Scientist: The target is an ArsR family transcriptional regulator from Methanoregula sp.: MPGRNVQYFTEKEEEFTHLLIGIGFPRTVAKVLVFLGNTSEATSRDIERGADLRQPEVSIAMQYLHERGWIASRLVRTNSIGRPQNLISLSRPIAEIIDHIQTEKEGEIRKKMALTRKIRNYVTPV

The starting nanobody, numbered sequentially: QVQLVESGGGLVQAGGSLRLSCAASGSTSNIFFMGWYRQAPGKQRDFLAVITRGGATSYADSVKGRFTISRDNAKNTAYLQMNSLKVEDTAVYYCAAAGTGFLSTAYWGQGTQVTVSS

The predicted pose of the binder on its target:
Amino acid sequence: MPGRNVQYFTEKEEEFTHLLIGIGFPRTVAKVLVFLGNTSEATSRDIERGADLRQPEVSIAMQYLHERGWIASRLVRTNSIGRPQNLISLSRPIAEIIDHIQTEKEGEIRKKMALTRKIRNYVTPV
Amino acid sequence: QVQLVESGGGLVQAGGSLRLSCAASGSTSNIFFMGWYRQAPGKQRDFLAVITRGGATSYADSVKGRFTISRDNAKNTAYLQMNSLKVEDTAVYYCAAAGTGFLSTAYWGQGTQVTVSS
């Protein structure tokens, strides 16, 4: 029987969630990512409770994270009577996911800076 | 307090196969992720594959279908089966292990050289 821990967000986790939203992630995705960052494995219900989200919100956020390759799941039977459960985890350490995010956002900034220089040259003789 | 020891590297012809092993010892109870990375000269270290304690896997696109990660939790050992090797796979291959959590740090092996000749 897995040691399921339902944690409400600390002040640091709330700040981290706001930073993710600030760089462009949907709120629900940010909350699920932060929750999973502090847990080994969780059911979708654990995520609903821990991230304070409704089931449809969790489902959409998990689709996003799966398409990015940041979550994985496995099927497990936790007791002889109940239905099998999907256990969700990050597919990589949270630090590596954050490194990927940083690299991606820095690349976007560089591209936008290059575009602004091209725009300026369009109206100014070089 | 975790030591990682890679083995299985060497010289191989293009199209060939190698199997790498990474044995973890020490305080291994907190290890959730085990993974393989590589670094070619002058390049950044690249992610290749990771496996969770539960057996869920994830791969970089560049190696999907050619590389397979597996894990023996009883031996605290991860494996990387590398098939259809190409010259561009030449690199130092590193094993890494990490727990969960924002404060978790990664442990790294010393690396093993894989050289693919044409």
């Amino acid at each position: 029987m897995p040691g399921r821990n339902v944690q409400y967000f600390t002040e640091k986790e709330e700040e981290f969630t706001h930073l993710l939203i600030g760089i462009g992630f949907p709120r629900t995705v940010a909350k699920v990512l932060v929750f999973l960052g502090n847990t080994s494995e969780a059911t979708s219900r654990d995520i609903e409770r821990g991230a304070d989200l409704r089931q449809p919100e969790v489902s959409i956020a998990m689709q996003y994270l799966h398409e990015r390759g940041w979550i994985a799941s496995r099927l497990v039977r936790t007791n002889s009577i109940g239905r099998p459960q999907n256990l969700i985890s990050l597919s990589r350490p949270i630090a590596e996911i954050i490194d990927h995010i940083q690299t991606e956002k820095e690349g976007e900034i560089r591209k936008k800076m290059a575009l602004t220089r091209k725009i300026r040259n369009y109206v100014t003789p070089v | 307090q975790v030591q990682l020891v890679e083995s299985g590297g060497g010289l191989v012809q293009a199209g060939g196969s190698l199997r790498l092993s990474c044995a973890a010892s020490g305080s291994t109870s907190n290890i959730f992720f085990m993974g393989w990375y590589r670094q070619a000269p002058g390049k950044q270290r690249d992610f290749l594959a990771v496996i969770t304690r539960g057996g869920a896997t994830s791969y970089a696109d560049s190696v999907k279908g050619r590389f397979t990660i597996s894990r023996d939790n009883a031996k605290n050992t991860a494996y990387l089966q590398m098939n259809s090797l190409k010259v561009e796979d030449t690199a130092v291959y590193y094993c890494a292990a990490a727990g969960t959590g924002f404060l978790s740090t990664a442990y790294w092996g010393q690396g093993t050289q894989v050289t693919v000749s044409s």

All structures and outcomes here are computed predictions about the interface, not measurements.

The first nanobody mutant has proline in place of both Gly54 and Gly101, and tryptophan in place of Phe102. Gly54 grazes the target, Gly101 hydrogen-bonds to target Gly37, and Phe102 lies against target Phe16, Val34 and Ile94. Does it retain less predicted affinity than the start?

Colleague: Yes, far less. The Gly37 bond shifts to Trp102, and binder Phe33 loses target Arg92 and Pro93. Proline, lacking a backbone NH, may force the loop to rearrange.

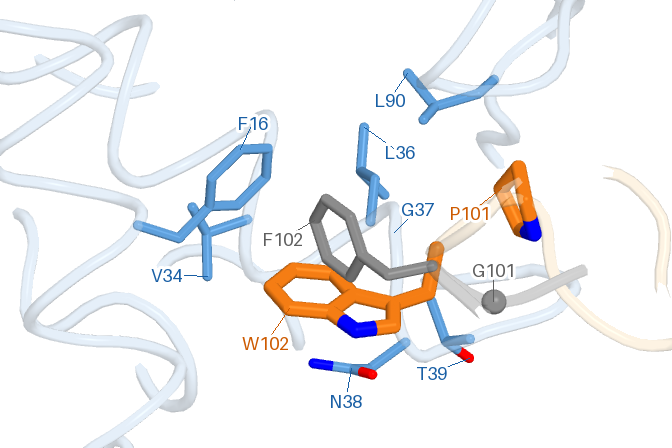
Trp102 and Pro101 near target Phe16 and Gly37, with old side chains gray, new ones orange and target residues blue. Each close-up shows one of several predicted models, with close polar atoms joined by dashes; only those that persist from model to model count as bonds in the text.

Scientist: Take asparagine in place of Phe32, tyrosine in place of Phe33 and histidine in place of Gly54. In CDR1, Phe32 touches target Ser40, Glu41 and Ser89; Phe33 covers target Leu90 through Pro93. Is predicted binding better?

Colleague: No, far worse. His54 reaches target Arg74, but Asn32 only brushes target Ser40, suggesting the lost ring matters.

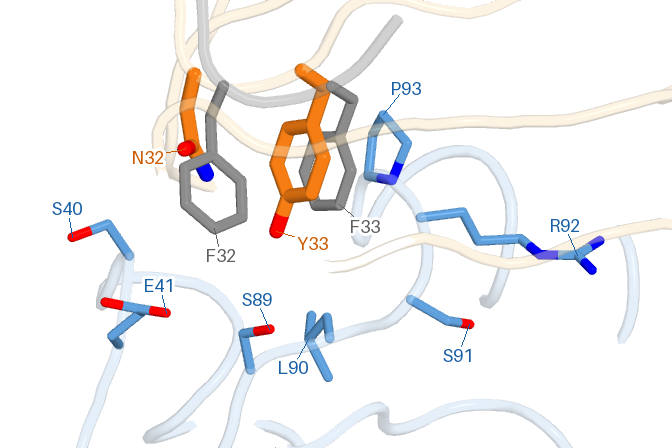
Tyr33 and Asn32 near target Ser40, Glu41 and Arg92.

Scientist: At those same phenylalanines, try tyrosine in place of Phe32 and glycine in place of Phe33, plus tyrosine in place of Ser58, which skims target Ser91. Would this be preferred?

Colleague: No, the start is predicted to bind far better. No reliable pose emerges, perhaps because glycine removes the packing at 33.

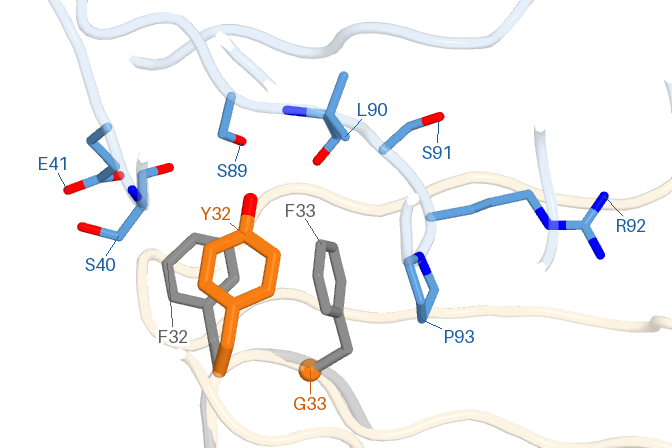
Tyr32 and Gly33, overlaid on the earlier pose, near target Ser40 and Pro93.

Scientist: Consider arginine in place of both Gly54 and Ser58, light contacts in CDR2, and aspartate in place of Thr100, which meets target Thr39 and Ser40. Does less predicted affinity remain?

Colleague: Yes, far less, and the placement is uncertain. Aspartate's charge might be unwelcome near target Glu41, though the arginines could also be responsible.

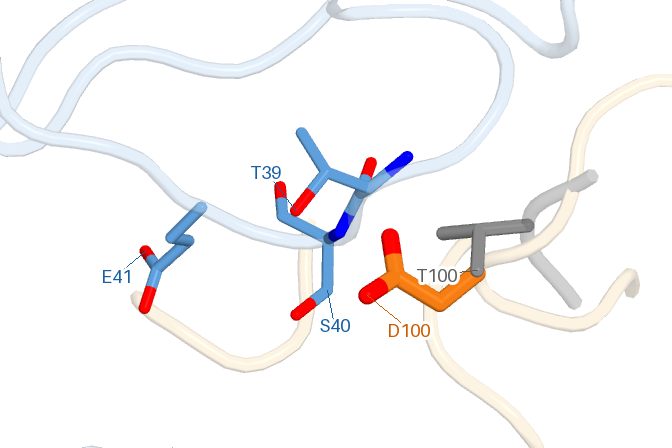
Asp100, overlaid on the earlier pose, near target Thr39, Ser40 and Glu41.

Scientist: Is modelled binding better with glycine in place of Thr100 and leucine in place of Phe102, which touch target Thr39 and Phe16 respectively?

Colleague: No, far worse, with no dependable pose. Glycine may remove packing and loosen this loop, CDR3.

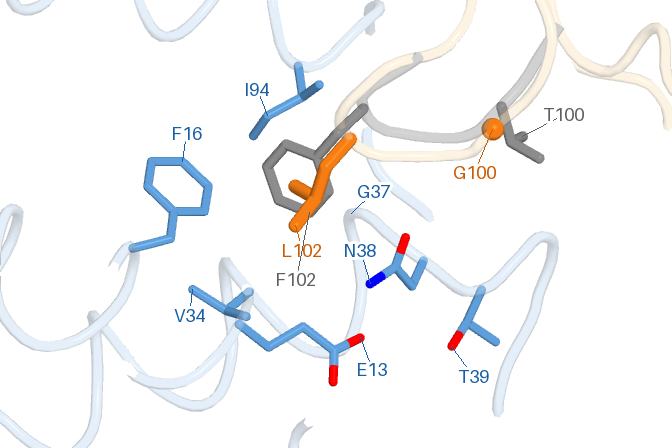
Leu102 and Gly100 near target Phe16 and Thr39.

Scientist: What about valine in place of Thr100, again with leucine in place of Phe102, plus tyrosine in place of Phe33, beside target Leu90? Would that be preferred?

Colleague: Yes, it is predicted to bind better, and all three replacements carry forward. Tyr33 hydrogen-bonds to target Leu90's backbone, Val100 adds packing against target Asn38, and Leu102's backbone bonds to that asparagine. Tyr33 and Leu102 also appear in poorer mutants, so context seems to matter.

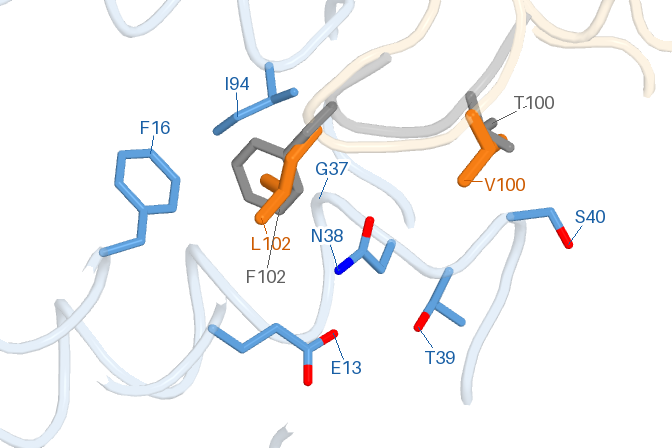
Leu102 and Val100 near target Phe16, Asn38 and Thr39.

Scientist: Next come serine in place of Asn30, asparagine in place of Thr52 and alanine in place of Ser104. Only Thr52 makes contact, faintly, with target Ser89 and Leu90. Does this retain less predicted affinity than the best design so far?

Colleague: No, about the same, so it isn't kept. Asn52 hydrogen-bonds to both target residues while binder Tyr33 loses its bond, possibly an even trade.

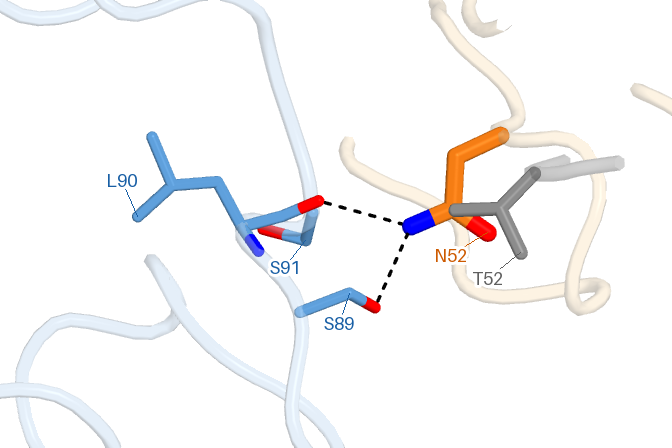
Asn52 near target Ser89 and Leu90.

Scientist: Does predicted binding improve with serine in place of Ala98, which rests on target Pro93, and aspartate in place of Gly101, target Gly37's partner?

Colleague: No, it is far worse. Both new residues only graze the target, and the backbone bond from 101 disappears. That close approach may leave no room for a side chain.

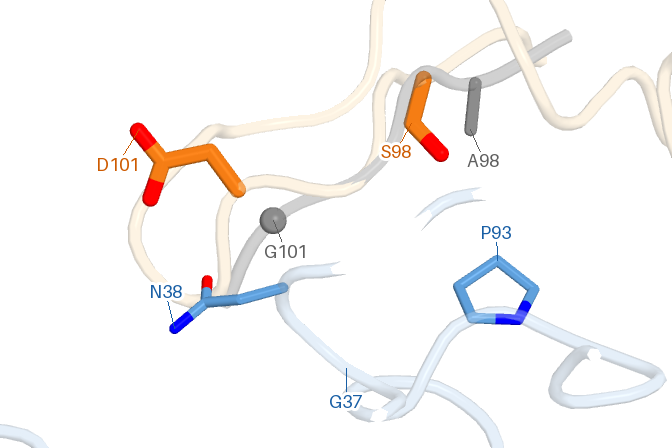
Asp101 and Ser98 near target Gly37, Asn38 and Pro93.

Scientist: Would tryptophan in place of Phe32 and histidine in place of Tyr33 be preferred? The existing rings touch target Ser89 and Pro93 respectively.

Colleague: No, the best design so far is predicted to bind far better. His33 preserves tyrosine's contacts and Trp32 loses only target Ser89, which hardly explains so large a drop.

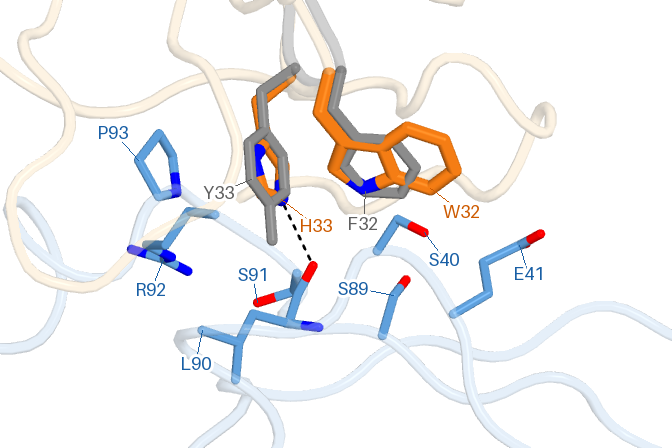
His33 and Trp32 near target Ser40, Ser89 and Leu90.

Scientist: Now take asparagine in place of Val50, which meets target Arg92, and valine in place of Leu102, against target Phe16 and Ile94. Is less predicted affinity retained?

Colleague: No, it holds more, and both replacements stay. Asn50 keeps that contact and hydrogen-bonds to target Ser91's backbone, while Val102 still reaches target Phe16 and Ile94. The new bond may contribute, although binder Tyr33 loses its own.

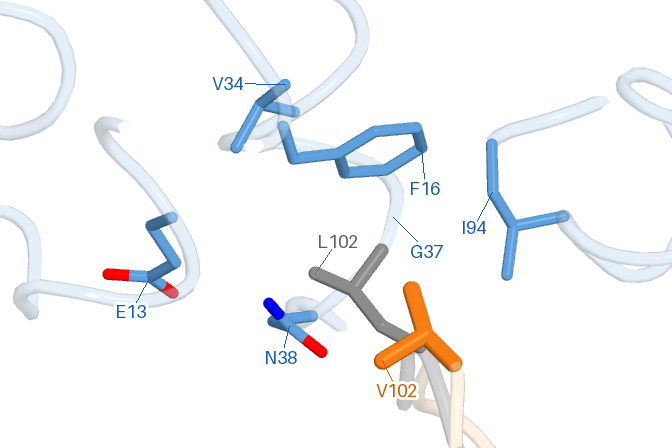
Val102 near target Phe16, Asn38 and Ile94.

Scientist: Is modelled binding better with asparagine in place of Phe32, tryptophan in place of Asn50 and serine in place of Gly101? Phe32 leans on target Ser40, Glu41 and Ser89, while the other two bond to the target's backbone.

Colleague: No, far worse. Trp50 spreads across target Arg92, Pro93 and Glu96, but both backbone bonds vanish and Asn32 makes little contact. Binder Tyr37 also loses target Glu96, possibly crowded out by tryptophan.

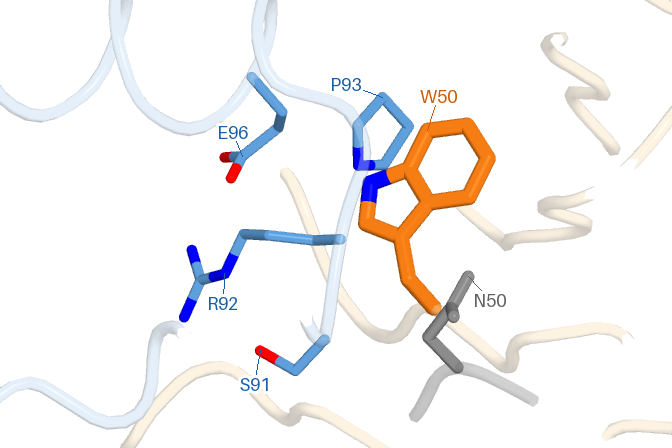
Trp50 near target Ser91, Arg92, Pro93 and Glu96.

Scientist: Try asparagine in place of Thr52, glycine in place of Ala56 and phenylalanine in place of Leu103. Thr52 skims target Ser89, Ala56 touches target Ala72, and Leu103 has no consistent partner. Would this mutant be preferred?

Colleague: No, predicted binding is about the same, so it isn't kept. Asn52 bonds to target Ser89 and Phe103 meets target Lys12, perhaps offset by lost packing at 56 and binder Tyr37's lost bond to target Glu96.

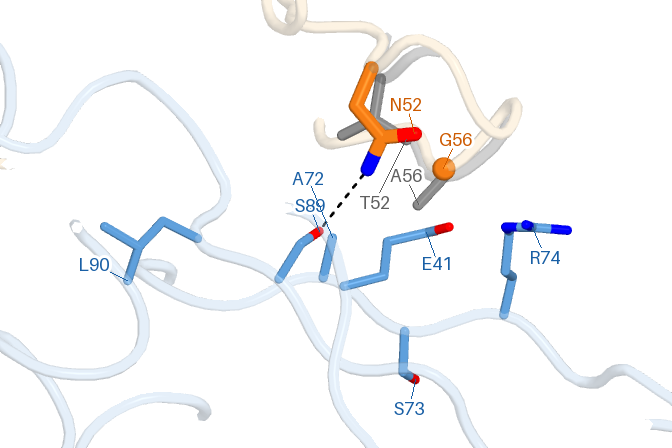
Gly56 and Asn52 near target Ala72, Arg74 and Ser89.

Scientist: Consider leucine in place of Asn50 and lysine in place of Gly101, the hydrogen-bond partners of target Ser91 and Gly37. Does less predicted affinity remain?

Colleague: Yes, far less, and the pose is unresolved. Leucine's side chain cannot hydrogen-bond, and lysine may be too bulky beside target Gly37.

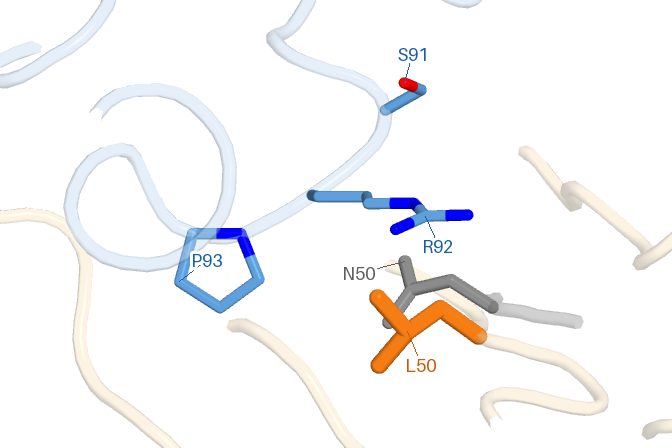
Leu50 near target Ser91, Arg92 and Pro93.

Scientist: Take tryptophan in place of Tyr33, and glutamine in place of both Ser58 and Gly101. Tyr33 covers target Leu90, Arg92 and Pro93, Ser58 brushes target Ser91, and Gly101 bonds to target Gly37. Is predicted binding better?

Colleague: No, far worse. Trp33 bonds to target Leu90 and Gln58 to target Gly69 and Ser91, but Gln101 loses the backbone bond. That loss may outweigh the additions.

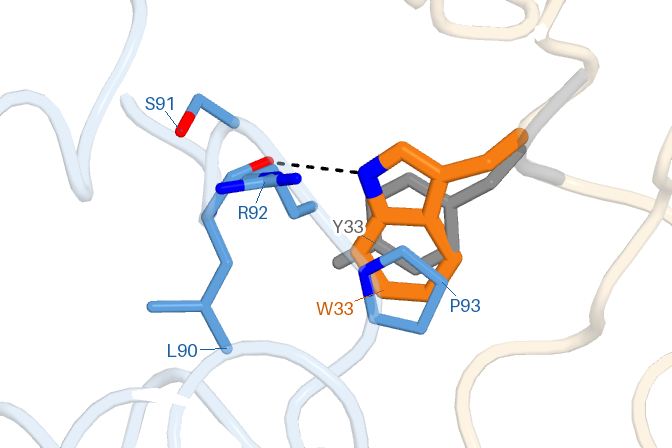
Trp33 near target Leu90, Arg92 and Pro93.

Scientist: Would isoleucine in place of Val102, alanine in place of Ser104 and proline in place of Ala106 be preferred? Val102 sits against target Phe16 and Ile94; the others lack stable contacts.

Colleague: Yes, this is predicted to bind better and becomes the best design so far. Ile102 keeps target Phe16 and trades target Ile94 for Lys12, Glu13, Gly37 and Asn38. Ala104 grazes target Ala95, Pro106 nestles against target Pro93, Ala95 and Glu96, and binder framework Arg45 forms salt bridges with target Glu96 and Asp99. The broader interface probably helps, though no single replacement can be credited.

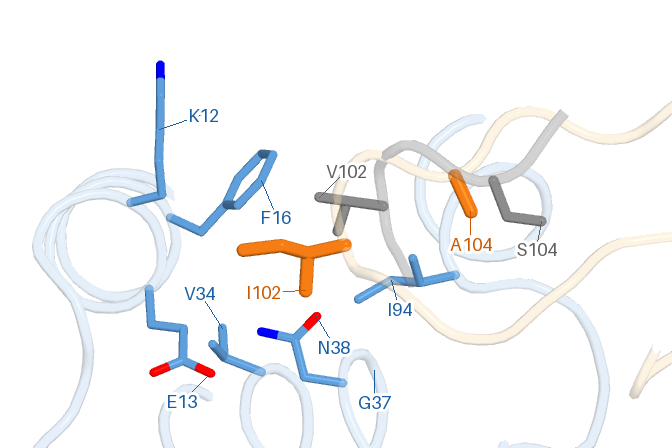
Ile102 and Ala104, shown with target Lys12, Glu13 and Phe16.

Scientist: Try methionine in place of Ala104 and arginine in place of Pro106, both beside target Ala95. Does this retain less predicted affinity?

Colleague: Yes, far less. Arg106 forms salt bridges with target Glu96 and Asp99, but binder Arg45 loses its own, and Met104 finds no lasting partner. The bridges seem merely to change hands, at the cost of proline's packing.

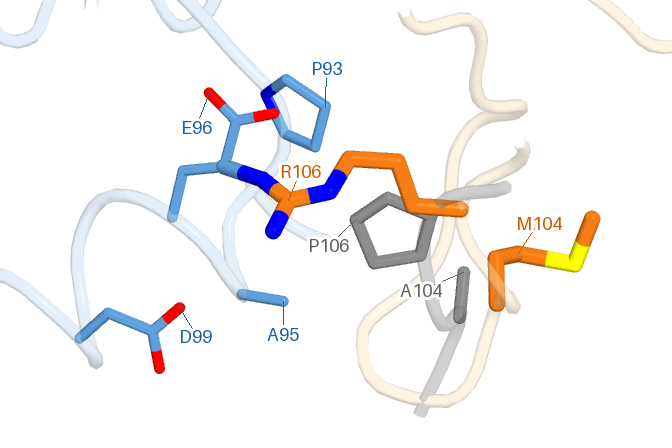
Arg106 and Met104, shown with target Pro93, Glu96 and Asp99.

Scientist: Which design comes out best overall?

Colleague: The one carrying Tyr33, Asn50, Val100, Ile102, Ala104 and Pro106. It is predicted to bind far better than the start, with a confidently modelled interface: QVQLVESGGGLVQAGGSLRLSCAASGSTSNIFYMGWYRQAPGKQRDFLANITRGGATSYADSVKGRFTISRDNAKNTAYLQMNSLKVEDTAVYYCAAAGVGILATPYWGQGTQVTVSS

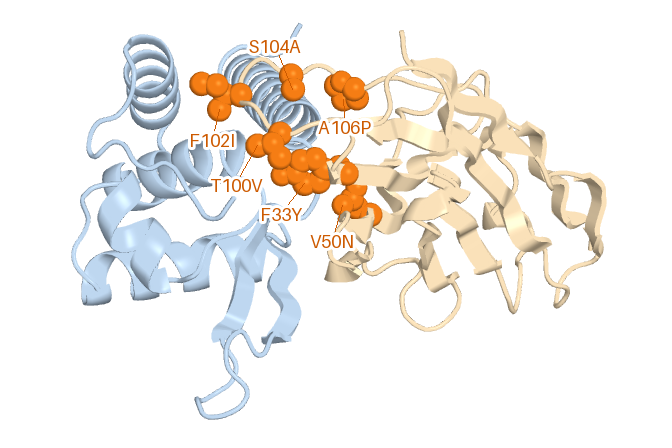
The whole final complex, with the target pale blue, the binder pale orange and the replaced side chains as orange spheres.

Scientist: What does this target want from a binder?

Colleague: In CDR3, the predictions favor valine at 100 against target Asn38 through Ser40, glycine at 101 bonding to target Gly37, a branched hydrophobic residue such as isoleucine at 102 against target Phe16, and proline at 106 beside target Pro93. Elsewhere they favor phenylalanine at 32, tyrosine at 33 over target Arg92 and Pro93, asparagine at 50 bonding to target Ser91's backbone, and binder Arg45 paired with target Glu96 and Asp99.

They disfavor mutants that replace Phe32 or Gly101, put glycine or aspartate at 100, put large hydrophobic residues at 50, or add a competing arginine at 106. Because these replacements always come with others, each preference remains an inference.